Side-chain edits in a minibinder against MOB-like protein phocein

The target was MOB-like protein phocein from Pongo abelii.

Target sequence: MVMAEGTAVLRRNRPGTKAQDFYNWPDESFDEMDSTLAVQQYIQQNIRADCSNIDKILEPPEGQDEGVWKYEHLRQFCLELNGLAVKLQSECHPDTCTQMTATEQWIFLCAAHKTPKECPAIDYTRHTLDGAACLLNSNKYFPSRVSIKESSVAKLGSVCRRIYRIFSHAYFHHRQIFDEYENETFLCHRFTKFVMKYNLMSKDNLIVPILEEEVQNSVSGESEA

Starting binder sequence: SEDLFEHISPSEARKILREVKAYFRNDPEVVEIVYEVLDSLRKGSLEDAKDFLVYLINEAENYGYREKLKVVHEYLVKVEEAQQ

Predicted complex (target, then binder):
């Protein structure tokens, strides 16, 4: 593949960038401004430096507006979830994975239609990520990238709940793909800590036991959870 | 429930939303979403009301209420179409 010569590598995330193009994005320097692009680059740089250092990645720089910080992290999660979606395509097929579920008991309905309806899990995943990107780039709800209205905060929580289902589906139905992606990226760990830190999802709805798998505090055999 | 545009009225739609809120009163996420749907309806934003309603349909884990909420969603779609 020739990177620089007509393979159509997108240089920046622009409003309307398709999910499949998020990862063809070369690094570039941005002039610093008090803009969401500078915050996005800062987050991405910390992830590239050490994706396992979740506390560092989630620590806002001095004076950073919290609403913008939450907004840009959520945009970054949507971007990285496209990578998981690409991996899921190898196993999550419409004819065998016909419903979006976390556990088998509750079927999630896809919002990408005139009326909510069942979609194969991979279609639900693609539609959900496309819809989240569309919403987060919407001038109606997010007209400013330097401040976020309190009335738009509910939309951030709703996006978090909707995209979380991609993690839970992958964990319960495509575990090897989930584990491989998680070992490379720590994405579900970071998302879980993010939503807990900012109260964007209740703990009862975080059904992937991602933080429980890291409990290693019993060398003497004492049981604590 | 069979009328010109759809099968329920604005008051019936709000009644269903209040019933869901009462049933899920101990689930603060569901209660919050109900408030977002009602607030969107009060502001006249059918687009927002429908979007939050789909979140509610997925978070209110009761298949009986899911069917009622889908009727509310169909009503909102028909109201929106009639305005276009």
């Amino acid at each position: 593949m020739v990177m620089a010569e007509g393979t159509a590598v997108l240089r920046r995330n622009r409003p309307g960038t398709k999910a499949q193009d998020f990862y063809n994005w070369p690094d570039e320097s941005f002039d610093e401004m008090d803009s969401t692009l500078a915050v996005q680059q800062y987050i991405q740089q910390n992830i590239r430096a050490d994706c396992s250092n979740i506390d560092k990645i989630l620590e806002p720089p001095e004076g950073q507006d919290e609403g913008v910080w939450k907004y840009e992290h959520l945009r970054q999660f949507c971007l990285e979830l496209n990578g998981l979606a690409v991996k899921l395509q190898s196993e999550c097929h419409p004819d065998t994975c016909t419903q979006m579920t976390a556990t088998e008991q509750w079927i999630f309905l896809c919002a990408a239609h005139k009326t909510p309806k069942e979609c194969p899990a991979i279609d639900y995943t693609r539609h959900t990520l496309d819809g989240a990107a569309c919403l987060l780039n919407s001038n109606k709800y997010f007209p400013s990238r330097v401040s976020i209205k309190e009335s738009s905060v509910a939309k951030l929580g709703s996006v978090c709940r909707r995209i979380y289902r991609i993690f839970s589906h992958a964990y319960f139905h495509h575990r090897q793909i989930f584990d491989e992606y998680e070992n490379e990226t720590f994405l579900c760990h970071r998302f879980t800590k993010f939503v807990m830190k900012y109260n964007l999802m209740s703990k009862d709805n975080l059904i992937v036991p991602i933080l429980e798998e890291e409990v290693q505090n019993s060398v003497s055999g004492e049981s604590e959870a | 429930s069979e009328d010109l545009f759809e099968h329920i009225s604005p008051s019936e739609a709000r009644k269903i939303l209040r019933e869901v809120k009462a049933y899920f009163r101990n689930d603060p996420e569901v209660v919050e979403i109900v408030y977002e749907v009602l607030d969107s309806l009060r502001k006249g934003s059918l687009e927002d009301a429908k979007d939050f309603l789909v979140y509610l349909i997925n978070e209110a884990e009761n298949y009986g209420y899911r069917e009622k909420l889908k009727v509310v969603h169909e009503y909102l779609v028909k109201v929106e179409e009639a305005q276009q």

All structures and effects on binding below are computed predictions, plausible perhaps, but never measured.

The E29Y+N58F+R66V variant was predicted to bind far less tightly than the starting design, the first running best. Binder E29 had hydrogen-bonded to target S202 and N205, while binder N58 and R66 had bonded to the backbone of the target's W106–L109 loop. Phenylalanine and valine side chains cannot make such bonds, which may be why no reliable complex emerged.

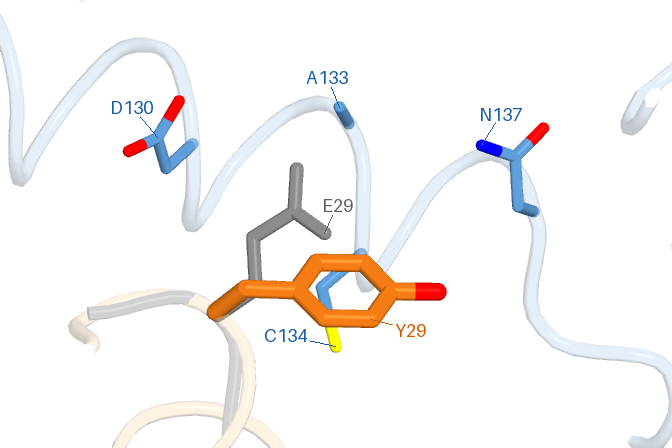
E29Y near target D130, A133, C134 and N137, with the earlier binder superimposed, the old side chain gray, the new one orange and target residues blue. Dashes in these pictures mark polar contacts in a single prediction; the description keeps to bonds found in a majority of the models.

A note on S45E+D48W+V77Q: it greatly weakened predicted affinity. Binder D48 had hydrogen-bonded to target Y141 and paired with K155, whereas the other two positions had made little contact. The variant found no dependable placement. Losing the aspartate was a plausible cause, though it was not tested alone.

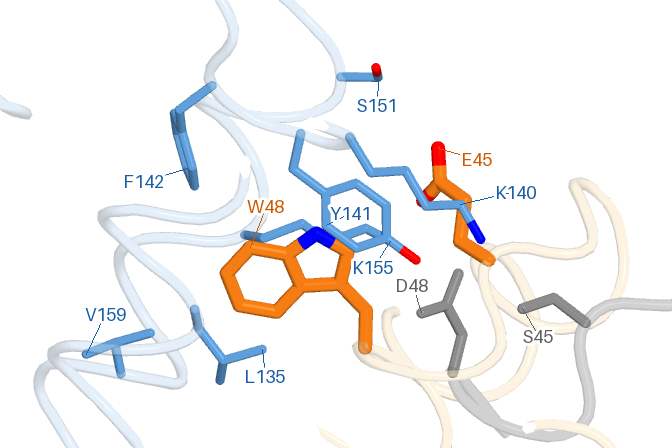
D48W and S45E near target K140, Y141 and K155.

Here is what E29K+R66F did: it sharply lowered computed affinity. Lysine reversed the charge facing target S202 and N205, and phenylalanine removed the side chain that had bonded to the backbone of target I107. Either could explain why the binder's position became uncertain.

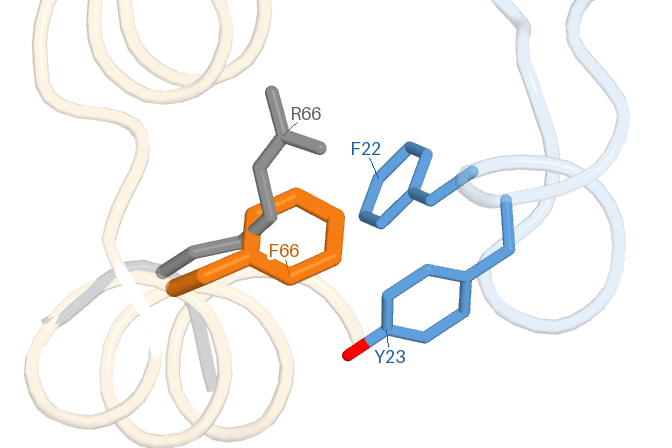
R66F near target F22 and Y23, with the earlier binder superimposed.

A60M+E61Y+E74S made predicted binding much weaker. Binder loop residue E61 had rested against target W106. Tyrosine kept that contact but also reached target E222, S223 and E224, and the binder sat differently. Neither binder M60 nor S74 made steady contact, and the blame could not be assigned.

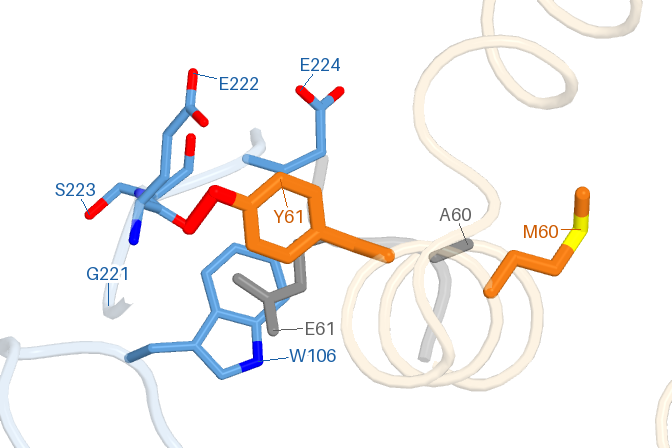
E61Y and A60M near target W106, E222, S223 and E224.

The V77Y variant was expected to bind less tightly than the running best. In binder helix 5, valine had only grazed target K114, and tyrosine packed against it. However, the salt bridge from binder D51 to target R162 disappeared, suggesting that the larger ring disturbed contacts elsewhere.

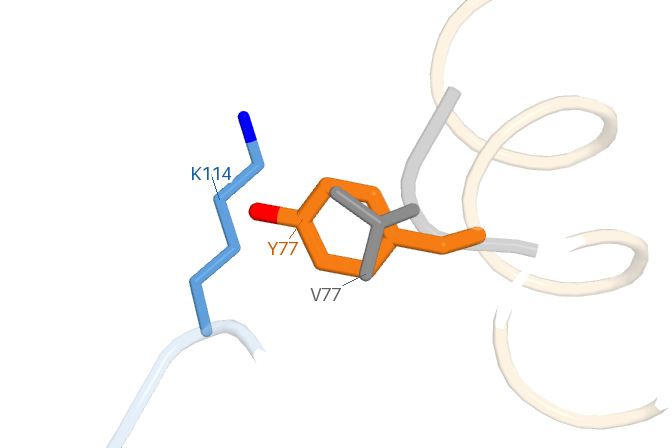
V77Y beside target K114.

As for N58E+R66L, it severely weakened modelled affinity. Both original side chains had gripped the target loop around W106, and without them no convincing complex formed. Neither a carboxylate nor a leucine side chain can donate a hydrogen bond, which that loop's backbone may have required.

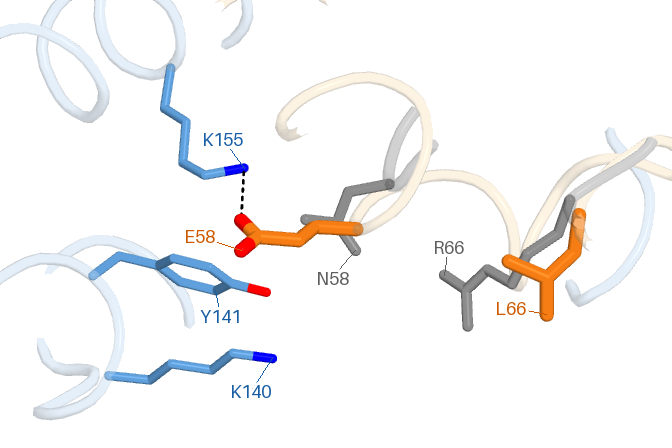
N58E and R66L near target K140, Y141 and K155, with the earlier binder superimposed.

The predicted effect of E61H+Y63P+K70L was to keep affinity about unchanged. Binder H61 and P63 still touched target W106, though proline gave up tyrosine's bonds to the backbone of target Q105 and I107. Binder L70 gained contact with target P116. Gains and losses may have balanced, and the starting design remained the running best.

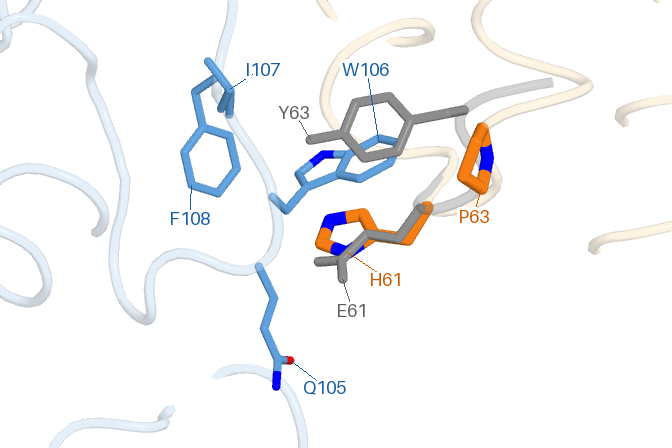
Y63P and E61H beside target Q105, W106, I107 and F108.

N62F+Y63S+R66V made computed binding far weaker. Binder N62 had only brushed target W106, but Y63 and R66 had both packed against it and bonded to nearby target backbone. As with each earlier replacement of R66, the binder could not be placed reliably, which implicated that arginine without isolating it.

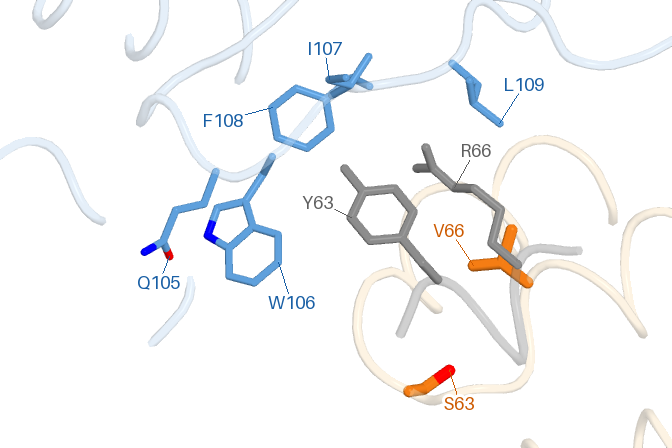
R66V and Y63S near target Q105 to L109.

The F5L+S45D variant was predicted to bind more tightly than the running best. Binder loop residue S45 had lacked a steady partner, whereas aspartate formed a salt bridge with target K140, taking over from binder E47. Position 5 stayed off the interface, so the new charge pair was the more visible explanation, though an unproven one. Both edits were carried forward.

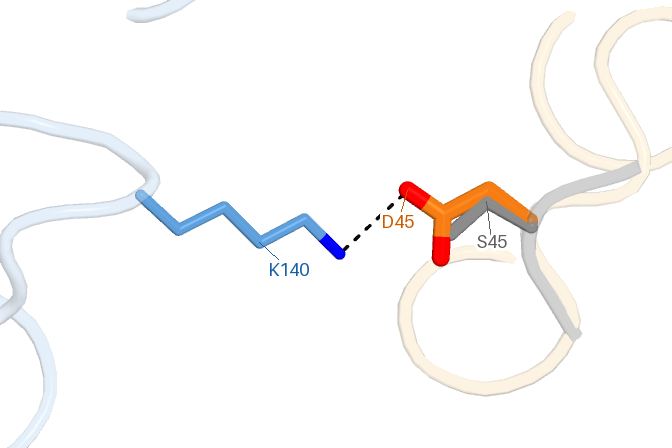
S45D beside target K140.

A note on V54F+E61L: it greatly weakened expected affinity. In binder helix 4, valine had touched target A111 and P116, and phenylalanine added L109 and C110. Binder L61 still met target W106. Binder Y55 and N58 lost contacts with target S158 and R165, respectively, so the rigid ring may have shifted the helix.

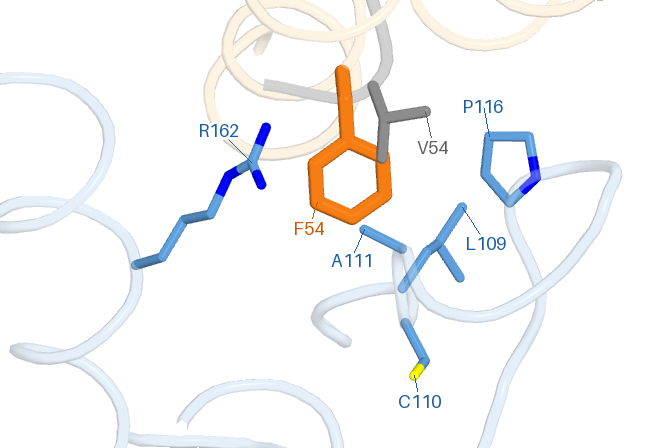
V54F among target L109, C110, A111 and P116.

Here is what V54M did: it kept predicted affinity roughly level and was not retained. Methionine preserved the contacts with target A111 and P116 and added L109. A flexible chain apparently fitted here, but extra packing brought no clear benefit.

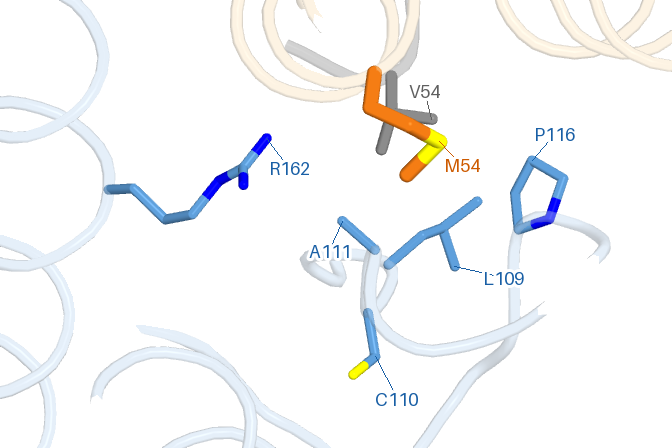
V54M among target L109, C110, A111 and P116.

I8M+K70L+E74M made modelled binding slightly stronger. In binder helix 5, K70 had scarcely reached target L109, while leucine settled against both L109 and P116. Neither methionine made steady contact. Covering that nonpolar patch may have supplied the small gain, and all three edits entered the running best.

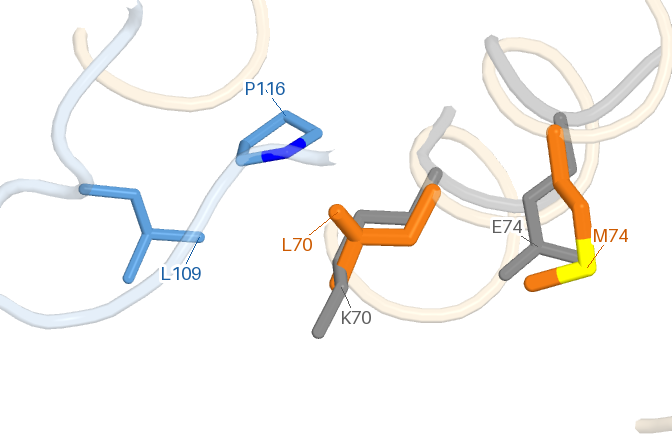
K70L and E74M with target L109 and P116.

The E32W+D48W variant was expected to bind less tightly than the running best. Binder E32 had paired with target R161, and binder D48 with target K140 and K155. Both tryptophans lay against target A154, with W48 also touching target Y141 and K155. That packing apparently failed to repay the lost salt bridges.

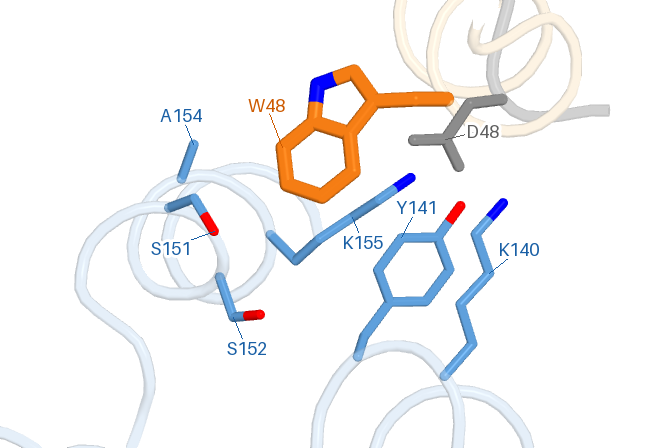
D48W near target K140, Y141, A154 and K155.

As for Y63P alone, it left predicted affinity about as it was and was not kept. Proline maintained contact with target W106 but lost the hydrogen bond to the backbone of I107, suggesting that this bond was dispensable.

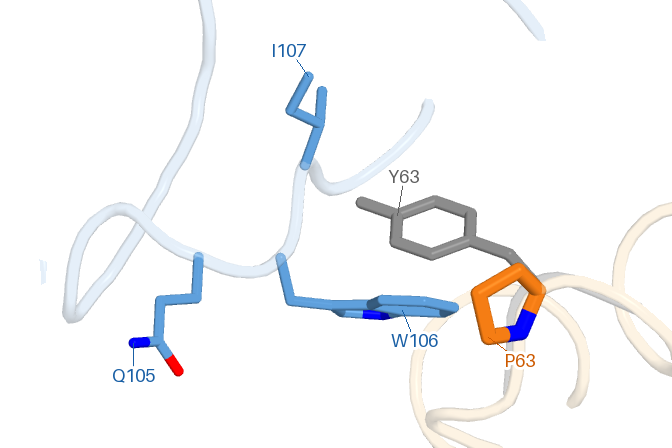
Y63P beside target Q105, W106 and I107.

The computed effect of D51E+A60M was to lower affinity steeply. In binder helix 4, D51 had bridged target K155 and R162, but glutamate, with the same charge and one more carbon, hardly touched R162. Reach may therefore have mattered as much as charge. Binder M60 only skimmed target W106, yet both variants containing it fared badly, so it could have shared the blame.

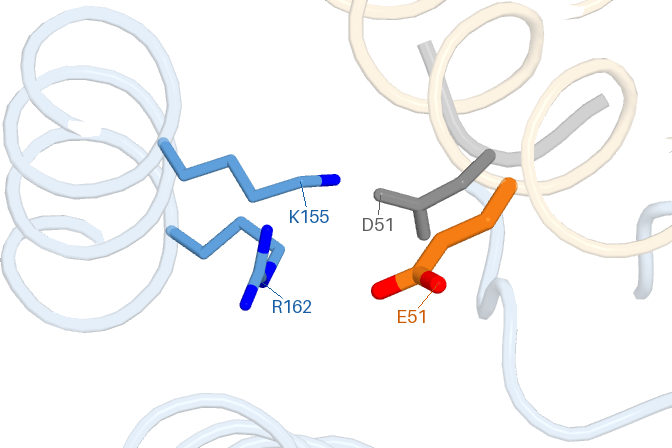
D51E near target K155 and R162.

H73A made predicted binding essentially no different and was set aside. Alanine in binder helix 5 still touched target P116, so the histidine ring seemed unnecessary there.

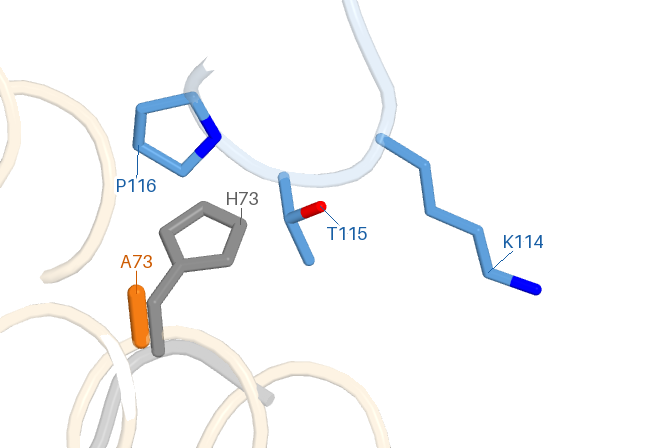
H73A near target K114, T115 and P116.

The E29S+N58M+Y63R variant was predicted to bind far less tightly than the running best. Serine lost glutamate's salt bridge to target R161 and its bonds to S202 and N205. Methionine traded asparagine's bonds to the backbone of target W106 and L109 for packing against C110, A111 and R162. Binder R63 still touched target W106. Since position 63 had tolerated proline, the other two edits were likelier causes.

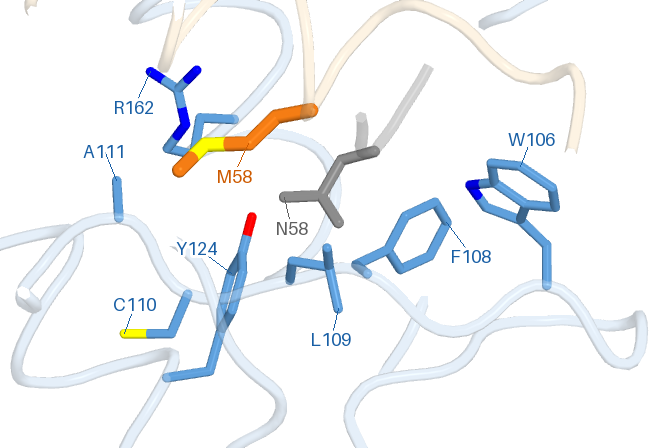
N58M among target W106, L109, C110, A111 and R162.

A note on Y55D: it improved predicted affinity. In binder helix 4, tyrosine had leaned against target S158 and R162. Aspartate hydrogen-bonded to that serine and formed salt bridges with target R161 and R162. A small acid apparently suited this basic helix better than an aromatic ring, and the edit joined the running best.

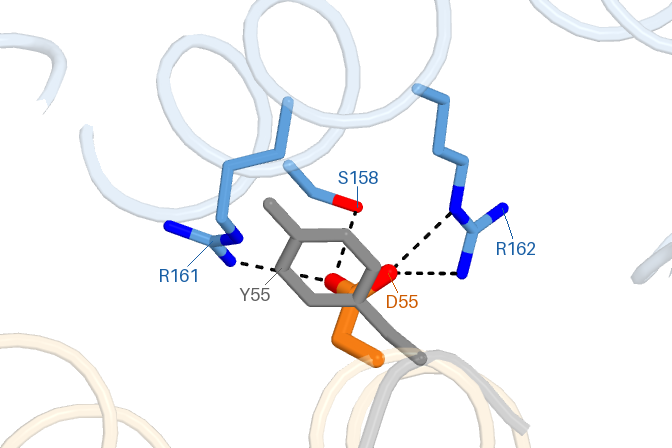
Y55D beside target S158, R161 and R162.

Here is what D45N did: it kept computed affinity about unchanged and was not adopted. The neutral amide lost the salt bridge to target K140. Binder E47 also paired with that lysine and may have compensated, but the result cautioned against crediting the earlier F5L+S45D gain to charge alone.

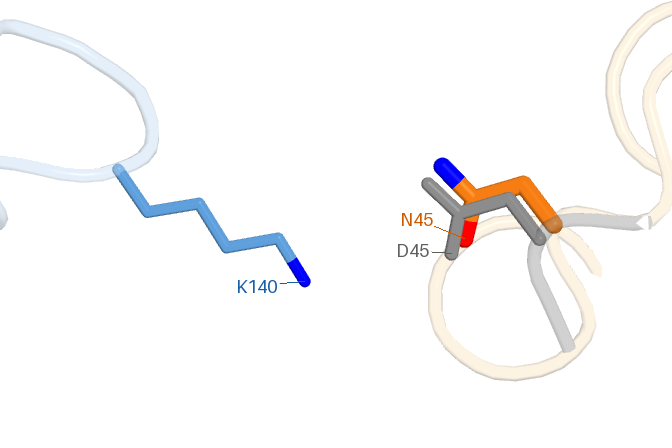
D45N near target K140.

The overall best design carried F5L+I8M+S45D+Y55D+K70L+E74M and was predicted to bind far more tightly than the start.

Final binder sequence: SEDLLEHMSPSEARKILREVKAYFRNDPEVVEIVYEVLDSLRKGDLEDAKDFLVDLINEAENYGYREKLLVVHMYLVKVEEAQQ

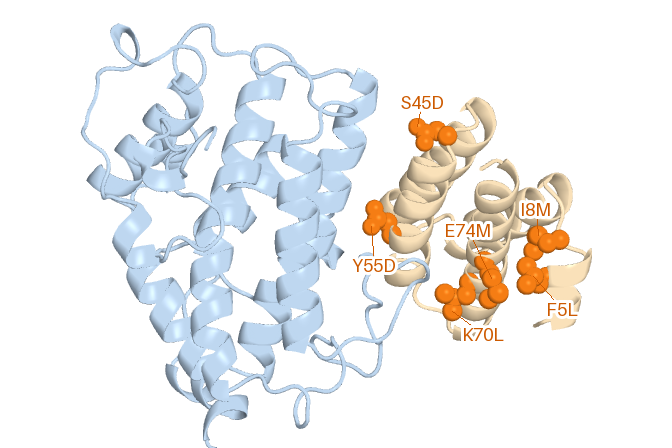
The whole final complex, with the target pale blue, the binder pale orange and side chains that differ from the start as orange spheres.

Overall, the predictions favored acidic binder side chains facing the target's lysines and arginines. Aspartates at 48, 51 and 55 served target K155, R161 and R162, with the cleanest evidence at 55, while binder E29 linked target R161, S202 and N205. Along the target's W106 loop, they favored keeping binder N58 and R66, which combined packing with hydrogen bonds to the backbone, although neither was edited alone. Near target A111 and P116, they favored moderate nonpolar side chains: valine or methionine at 54, and perhaps leucine at 70. Binder positions 45, 63 and 73 tolerated some change. The predictions disfavored tyrosine at 77 and, within combined edits, bulky aromatics at 48 or 54, a longer acid at 51 and methionine at 60.